Biochemist: The target is a carboxymuconolactone decarboxylase family protein from a Chloroflexota bacterium.

Its sequence is: MTLHQAEESKARGRAVRKAISGSEGSRSTGNAAGLDMVPGLEEFVIGFNFGEIWSRERIDLKTRCMIVLGMMTALGRTPQVGAYTRYALHLGITPEEIAEVFMQAIPYAGLPAAFNAMQAGSDVFKEQGVTVNMEA

The starting nanobody, numbered sequentially like the target, is: QVQLQESGGGLVQAGGSLRLSCKASGITSRDHTMTWYRQAPGKERELVALITSRGLTDTVDSVKGRFTISRDNVQNTVYLEMNNLKPEDTAVYYCNAYILDTRVKYWGQGTQVTVSS

Backbone model:
Amino acid sequence: MTLHQAEESKARGRAVRKAISGSEGSRSTGNAAGLDMVPGLEEFVIGFNFGEIWSRERIDLKTRCMIVLGMMTALGRTPQVGAYTRYALHLGITPEEIAEVFMQAIPYAGLPAAFNAMQAGSDVFKEQGVTVNMEA
Amino acid sequence: QVQLQESGGGLVQAGGSLRLSCKASGITSRDHTMTWYRQAPGKERELVALITSRGLTDTVDSVKGRFTISRDNVQNTVYLEMNNLKPEDTAVYYCNAYILDTRVKYWGQGTQVTVSS
């Protein structure tokens, strides 16, 4: 089975993905196995997720990244919290702003979801040599 | 109405350079992409390079490092700078505008690029 996506959408998706992560692919820690399993799925994700949705300009890439980070936090998708924390840092979102996304989940998704996301985010901050200072 | 006009094509020796221009008018959508395609004799039209309204770009592997797409929002013009041209780059080059909200595509009439060996 081959999932089909227009060449223009794929090219647009690669351009957007490069801006988000510095990479033209759609791979992250949380999706590599699935993308390997199904031929054409990676090109579909690039063309659809990035080429048709992320490419929309009414809100900017930073805003989109924070929305996704919030959804992944609330849903308990900690591999994706890690991936989108890396993307957030690449986009110039500060560690303090990322921490605020996790804080925002507390009243709506609960402390366990927020703490799991904070752990995933903290692991990325350590990996990238970044410190968080919420008192500054 | 969206209208696209390509220019800058011509005959050039291998290793040479050309700059194609695509003047666009009537694009009011915030979410659009501008794309250069090319079609060689007997072949299907293929994507060469793309630039989003935000200025993000992608270039196909066969021309990566040799072709650069850019835009000038004041002049409403998209450029394709082609360096180190090869005979296999010979084609009619078309400018395309894709409006994401309406999913409508607009095409220019094309400009011929011929690279002699």
């Amino acid at each position: 089975m081959t999932l089909h996506q227009a060449e223009e959408s794929k090219a647009r998706g690669r351009a957007v993905r490069k801006a988000i992560s510095g990479s033209e692919g759609s791979r992250s820690t949380g999706n590599a196995a699935g993308l390997d399993m199904v031929p054409g799925l990676e090109e579909f994700v690039i063309g659809f997720n990035f080429g048709e949705i992320w490419s929309r300009e009414r809100i900017d890439l930073k805003t989109r990244c924070m929305i996704v980070l919030g959804m992944m936090t609330a849903l308990g998708r900690t591999p994706q919290v890690g991936a989108y924390t890396r993307y957030a840092l690449h986009l110039g979102i500060t560690p303090e702003e990322i921490a605020e996304v996790f804080m925002q989940a507390i009243p709506y998704a609960g402390l366990p979801a927020a703490f799991n996301a904070m752990q995933a985010g903290s692991d990325v901050f350590k990996e990238q040599g970044v410190t968080v200072n919420m008192e500054a | 109405q969206v209208q696209l006009q390509e220019s800058g094509g011509g005959l050039v020796q291998a290793g040479g350079s050309l700059r194609l221009s695509c003047k666009a008018s009537g694009i009011t959508s915030r979410d659009h992409t501008m794309t250069w395609y090319r079609q060689a004799p007997g072949k299907e039209r293929e994507l060469v390079a793309l630039i989003t309204s935000r200025g993000l770009t992608d270039t196909v592997d066969s021309v990566k490092g040799r072709f650069t797409i850019s835009r000038d929002n004041v002049q409403n013009t998209v450029y394709l700078e082609m360096n180190n041209l090869k005979p296999e780059d010979t084609a009619v080059y078309y400018c395309n505008a894709y409006i994401l909200d309406t999913r409508v595509k607009y095409w220019g009439q094309g400009t011929q690029v011929t690279v002699s060996s």

Structural biologist: Every structure and binding effect we discuss is computed rather than measured.

Biochemist: What happens with Arg54 to Asn and Asp58 to Asn, both in the binder's CDR2?

Structural biologist: Together they are expected to enhance affinity, and both enter the parent sequence. Asp58 forms a salt bridge with target Arg14 but lies near the like charge of target Glu24. Asn58 gives up the bridge and hydrogen bonds to Glu24, plausibly relieving repulsion. Asn54 keeps a backbone hydrogen bond to target Glu57, but loses arginine's salt bridge there and its contacts with target Arg56 and Leu61. Neither replacement can be credited alone.

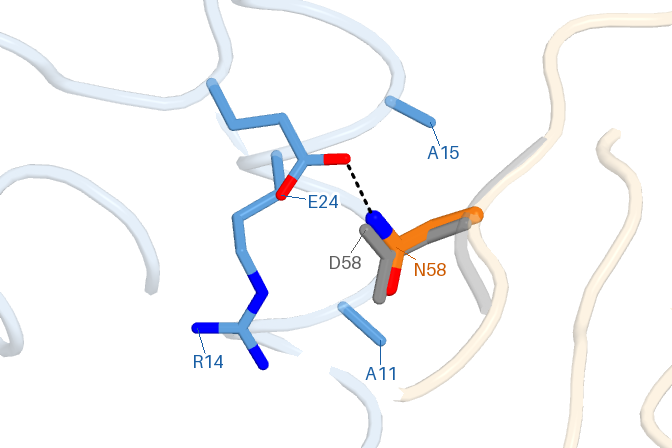
Asp58 to Asn, with the old side chain gray, the new one orange, and target Ala11, Arg14, Ala15 and Glu24 blue. The close-ups each come from a single predicted structure, whose polar contacts are dashed; the description keeps to bonds found in a majority of the models.

Biochemist: How about Ser53 to Arg with Leu56 to Tyr, in the same loop?

Structural biologist: This mutant is predicted to be strongly deleterious, so the parent sequence stays. Ser53 hydrogen bonds to target Glu57, while Leu56 rests on a helical patch of target Ala15, Val16 and Ala19. The mutant cannot be placed reliably, so crowding by the larger side chains is only a guess.

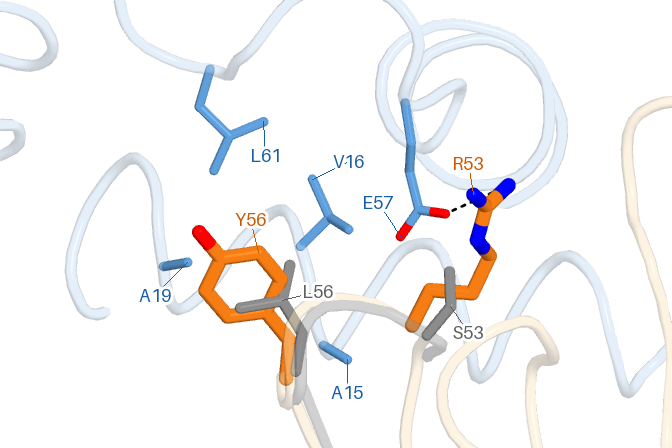
Ser53 to Arg and Leu56 to Tyr, with target Ala15, Val16, Ala19 and Glu57.

Biochemist: And Tyr98 to His, in CDR3?

Structural biologist: The modelled interface improves greatly, and His98 is carried forward. Tyrosine lies against target Glu8 and Arg12, whereas histidine sits against Glu8 and hydrogen bonds to it. Binder Leu50 also gains contact with Glu8. The smaller polar ring seems to suit this carboxylate, even though binder Asp101 loses its salt bridge to target Arg56.

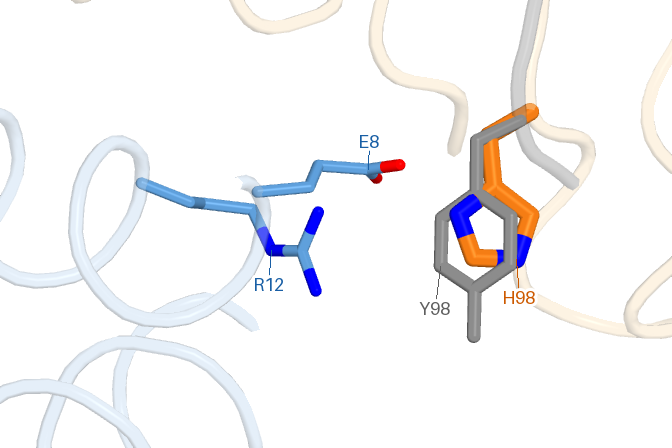
Tyr98 to His, beside target Glu8 and Arg12.

Biochemist: What does His98 to Leu do?

Structural biologist: It is expected to reduce affinity, so histidine stays. Leucine only grazes target Glu8 and Arg12 and cannot supply the hydrogen bond, and binder Leu50 loses touch with Glu8. Despite a new salt bridge from binder Arg103 to target Glu52, leaving Glu8 less engaged appears costly.

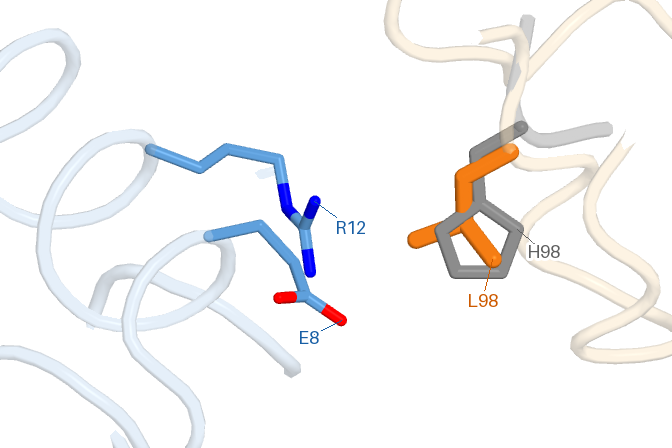
His98 to Leu, beside target Glu8 and Arg12.

Biochemist: What about Asn58 to Glu in CDR2, with Leu100 to Asp in CDR3?

Structural biologist: That pair is expected to hurt badly and is dropped. No dependable binding arrangement emerges. In the parent sequence, Asn58 hydrogen bonds to target Glu24 and Leu100 leans on target Arg12. A carboxylate at 58 might restore repulsion with Glu24, but either replacement could be responsible.

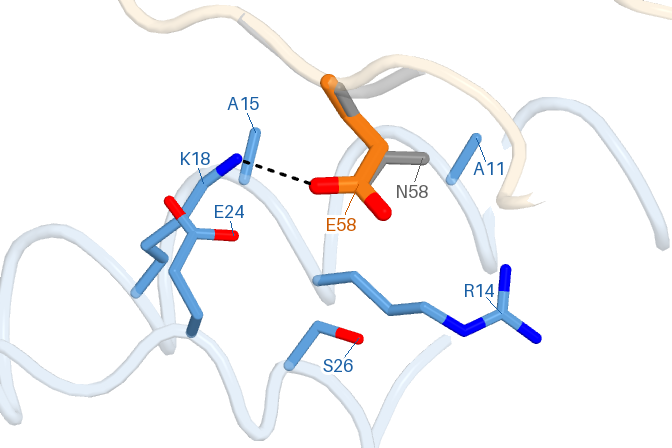
Asn58 to Glu, with target Ala11, Arg14, Ala15 and Glu24.

Biochemist: And Leu100 to Phe on its own?

Structural biologist: It is predicted to be neutral, and leucine remains. The ring settles against target Arg56 instead of Arg12, apparently exchanging one packing contact for another of similar worth.

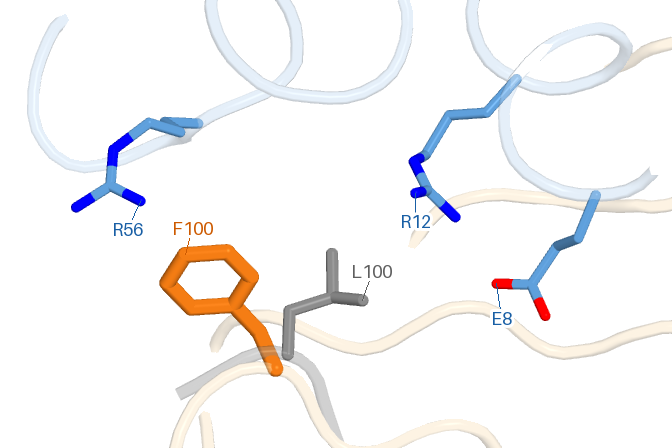
Leu100 to Phe, with target Glu8, Arg12 and Arg56.

Biochemist: How does Leu50 to Asn, in CDR2, fare?

Structural biologist: It is expected to reduce affinity sharply and is not kept. Leu50 lies across Glu8, Ala11 and Arg12 on a target helix. Even charged residues offer nonpolar surface along their side chains, which a polar amide probably covers poorly. That is an inference, since the mutant's placement is uncertain.

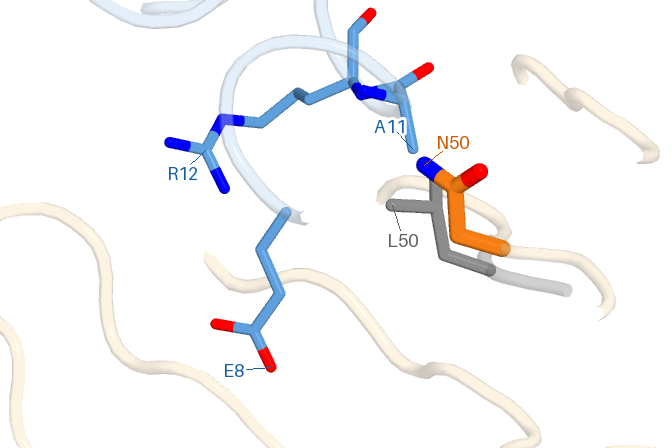
Leu50 to Asn, with target Glu8, Ala11 and Arg12.

Biochemist: What follows from Asn54 to Ile in CDR2, plus Asp101 to Pro in CDR3?

Structural biologist: The modelled interface deteriorates, so neither is adopted. Ile54 hardly reaches target Glu57, and the backbone hydrogen bond to it disappears. Nearby, binder Leu56 loses contact with target Ala15, and binder Asn58 with target Arg14, suggesting that CDR2 shifts. Neither residue at 101 touches the target consistently, though proline could act through loop shape.

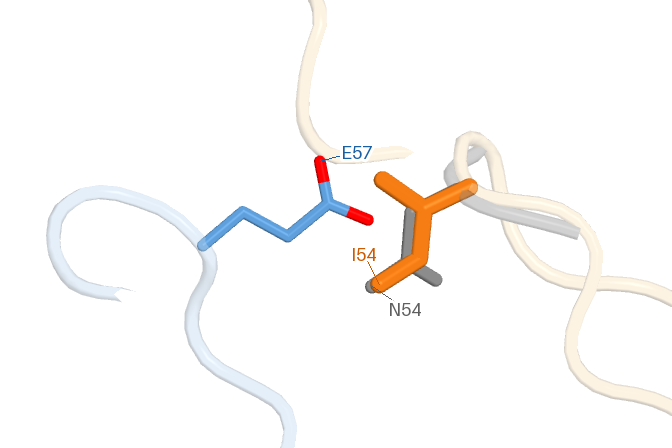
Asn54 to Ile, beside target Glu57.

Biochemist: Take Thr52 to Arg in CDR2, with Lys105 to Arg in CDR3.

Structural biologist: The combination is predicted to be highly deleterious, and the parent sequence stands. Thr52 sits against target Arg12, and Lys105 forms a salt bridge with target Glu8. Arginine at 52 could bring bulk and like charge against Arg12, but there is no trustworthy model of this complex, and the effects cannot be separated.

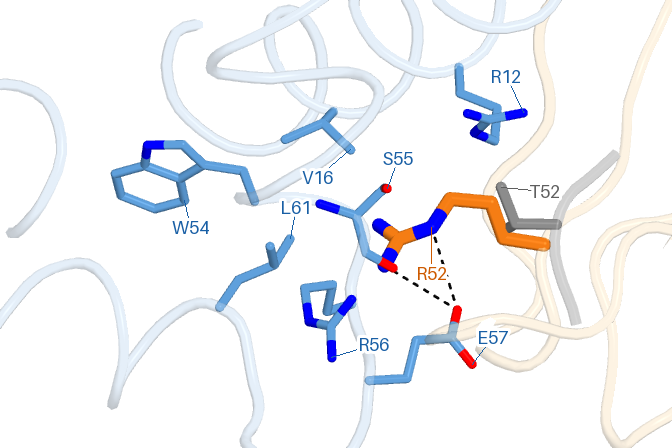
Thr52 to Arg, with target residues including Arg12, Val16 and Glu57.

Biochemist: What about Ser53 to Lys with Leu56 to Val, in CDR2?

Structural biologist: They are expected to hurt severely and are discarded. The mutant has no well-defined position on the target. Lysine might not fit where serine bonds to target Glu57, and valine might be too short to span target Ala15, Val16 and Ala19. Both mutants with a long cation at 53 also alter 56, so the cause stays open.

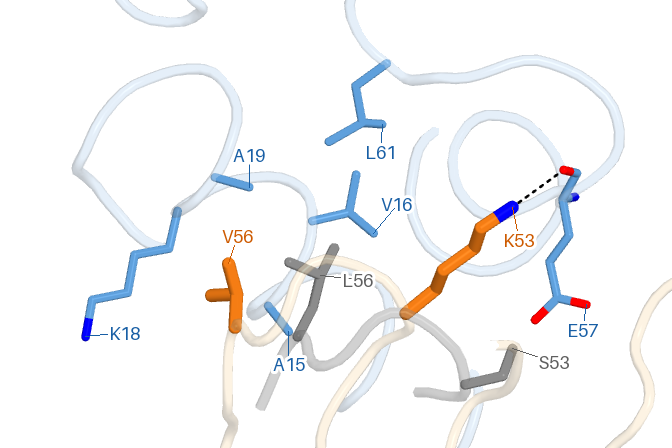
Ser53 to Lys and Leu56 to Val, with target Ala15, Val16, Ala19 and Glu57.

Biochemist: And Asn58 to Leu?

Structural biologist: This replacement is predicted to be deleterious, so asparagine stays. Leucine preserves the packing against target Ala11, Arg14 and Ala15 and touches Glu24, but cannot hydrogen bond to it. Binder Leu50 also loses contact with target Glu8. Although binder Asp31 and Thr57 regain hydrogen bonds, position 58 seems to need polarity as well as fit.

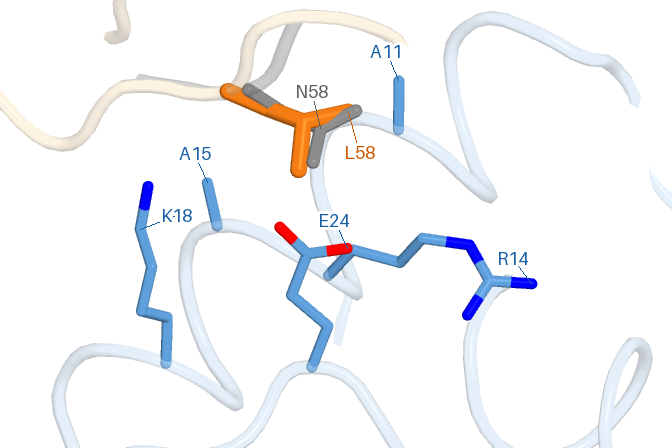
Asn58 to Leu, with target Ala11, Arg14, Ala15 and Glu24.

Biochemist: What does Leu100 to Arg do in CDR3?

Structural biologist: It is expected to help, and Arg100 joins the parent sequence. Like leucine, it rests against target Arg12, but it adds a salt bridge to target Glu52 and hydrogen bonds to that residue's backbone and to target Ser55. These polar contacts presumably outweigh the nearby positive charges of target Arg12 and Arg56.

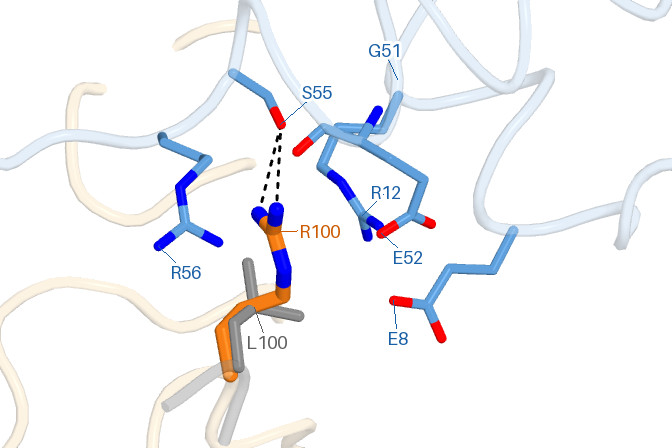
Leu100 to Arg, with target Arg12, Glu52, Ser55 and Arg56.

Biochemist: How about Arg30 to Glu, in CDR1?

Structural biologist: Predicted affinity is about the same, and Arg30 is retained. Either side chain merely brushes target Glu57, which may be why reversing the charge matters so little. Binder Arg100 loses its hydrogen bond to the backbone of target Glu52, but also escapes the like charge of target Arg56.

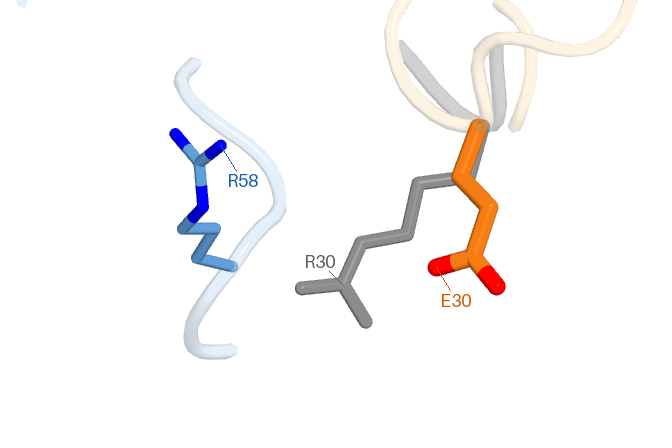
Arg30 to Glu, with target Arg58.

Biochemist: What comes of Leu50 to Arg, in CDR2?

Structural biologist: It is expected to reduce affinity greatly, so leucine stays. Arginine might in principle pair with target Glu8, but it would put a long, charged side chain where leucine fits against target Ala11 and Arg12. No reliable complex emerges to confirm a clash. Taken with the asparagine result, this suggests that the site prefers a nonpolar side chain.

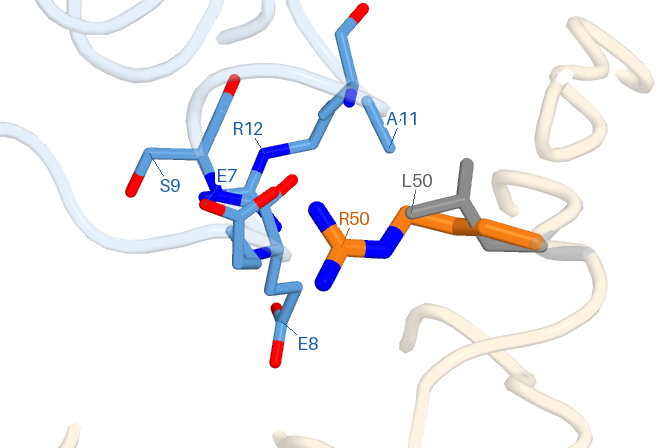
Leu50 to Arg, laid onto the parent sequence's pose, with target Glu8, Ala11 and Arg12.

Biochemist: And Asp31 to His in CDR1, with Asn54 to Tyr in CDR2?

Structural biologist: The modelled interface deteriorates markedly, and neither is kept. His31 still touches target Glu57, without aspartate's like charge. Tyr54 preserves asparagine's contacts and adds a hydrogen bond to the Glu57 backbone, while binder Asp101 regains its salt bridge to target Arg56. These contacts do not explain the result.

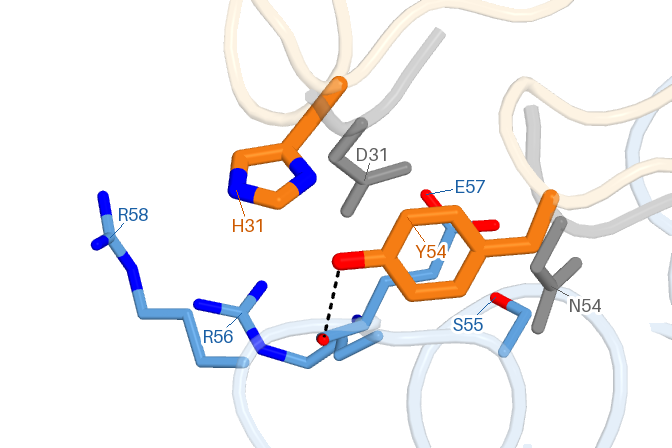
Asp31 to His and Asn54 to Tyr, with target Ser55, Arg56, Glu57 and Arg58.

Biochemist: What happens with Asp31 to Glu alone?

Structural biologist: The replacement is predicted to be neutral, and aspartate remains. Glutamate reaches target Arg56 and hydrogen bonds to the backbone of target Glu57, but still sits near that residue's negative charge. Binder Asp101 gains a salt bridge to Arg56, while binder Arg100 trades its packing against target Arg12 for new contacts with target Ser55 and Arg56. The changes seem to cancel.

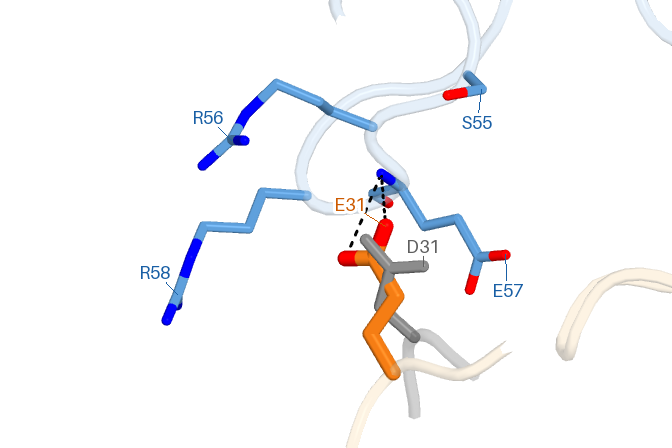
Asp31 to Glu, with target Ser55, Arg56, Glu57 and Arg58.

Biochemist: Which design comes out best overall?

Structural biologist: The one carrying Arg54 to Asn, Asp58 to Asn, Tyr98 to His and Leu100 to Arg. Its interface is modelled with confidence and is predicted to be far better than the starting one.

Its sequence is: QVQLQESGGGLVQAGGSLRLSCKASGITSRDHTMTWYRQAPGKERELVALITSNGLTNTVDSVKGRFTISRDNVQNTVYLEMNNLKPEDTAVYYCNAHIRDTRVKYWGQGTQVTVSS

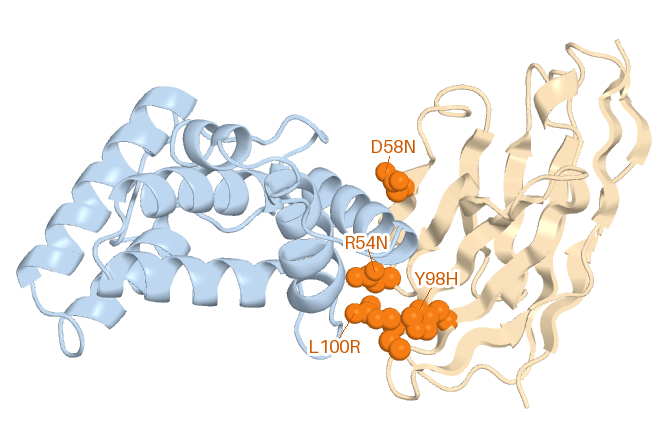
The final complex, with the target pale blue, the binder pale orange, and the side chains that differ from the start as orange spheres.

Biochemist: So what does this target want from a binder?

Structural biologist: The predictions favor nonpolar packing on the target's helical surface, with polar partners for its glutamates. Binder Leu47 and Leu50 cover the area around target Ala11, and binder Leu56 covers target Ala15, Val16 and Ala19. Binder Thr33 and Thr52 meet target Arg12.

Among the polar partners, single replacements support histidine at 98 for target Glu8, arginine at 100 for target Glu52 and Ser55, and a neutral amide at 58 for target Glu24. Binder Lys105 and Lys64 add salt bridges to Glu8 and Glu24, respectively, and the small polar Ser53 and Asn54 engage target Glu57, though none of these four is varied alone.

The predictions disfavor asparagine or arginine at 50, and leucine in place of the hydrogen bonding residues at 58 and 98. Long cations at 52 or 53, bulkier substitutes for Asn54, resizing Leu56 and acids at 58 or 100 also look risky, but that evidence comes only from paired replacements. The single changes at CDR1 positions 30 and 31 make little predicted difference.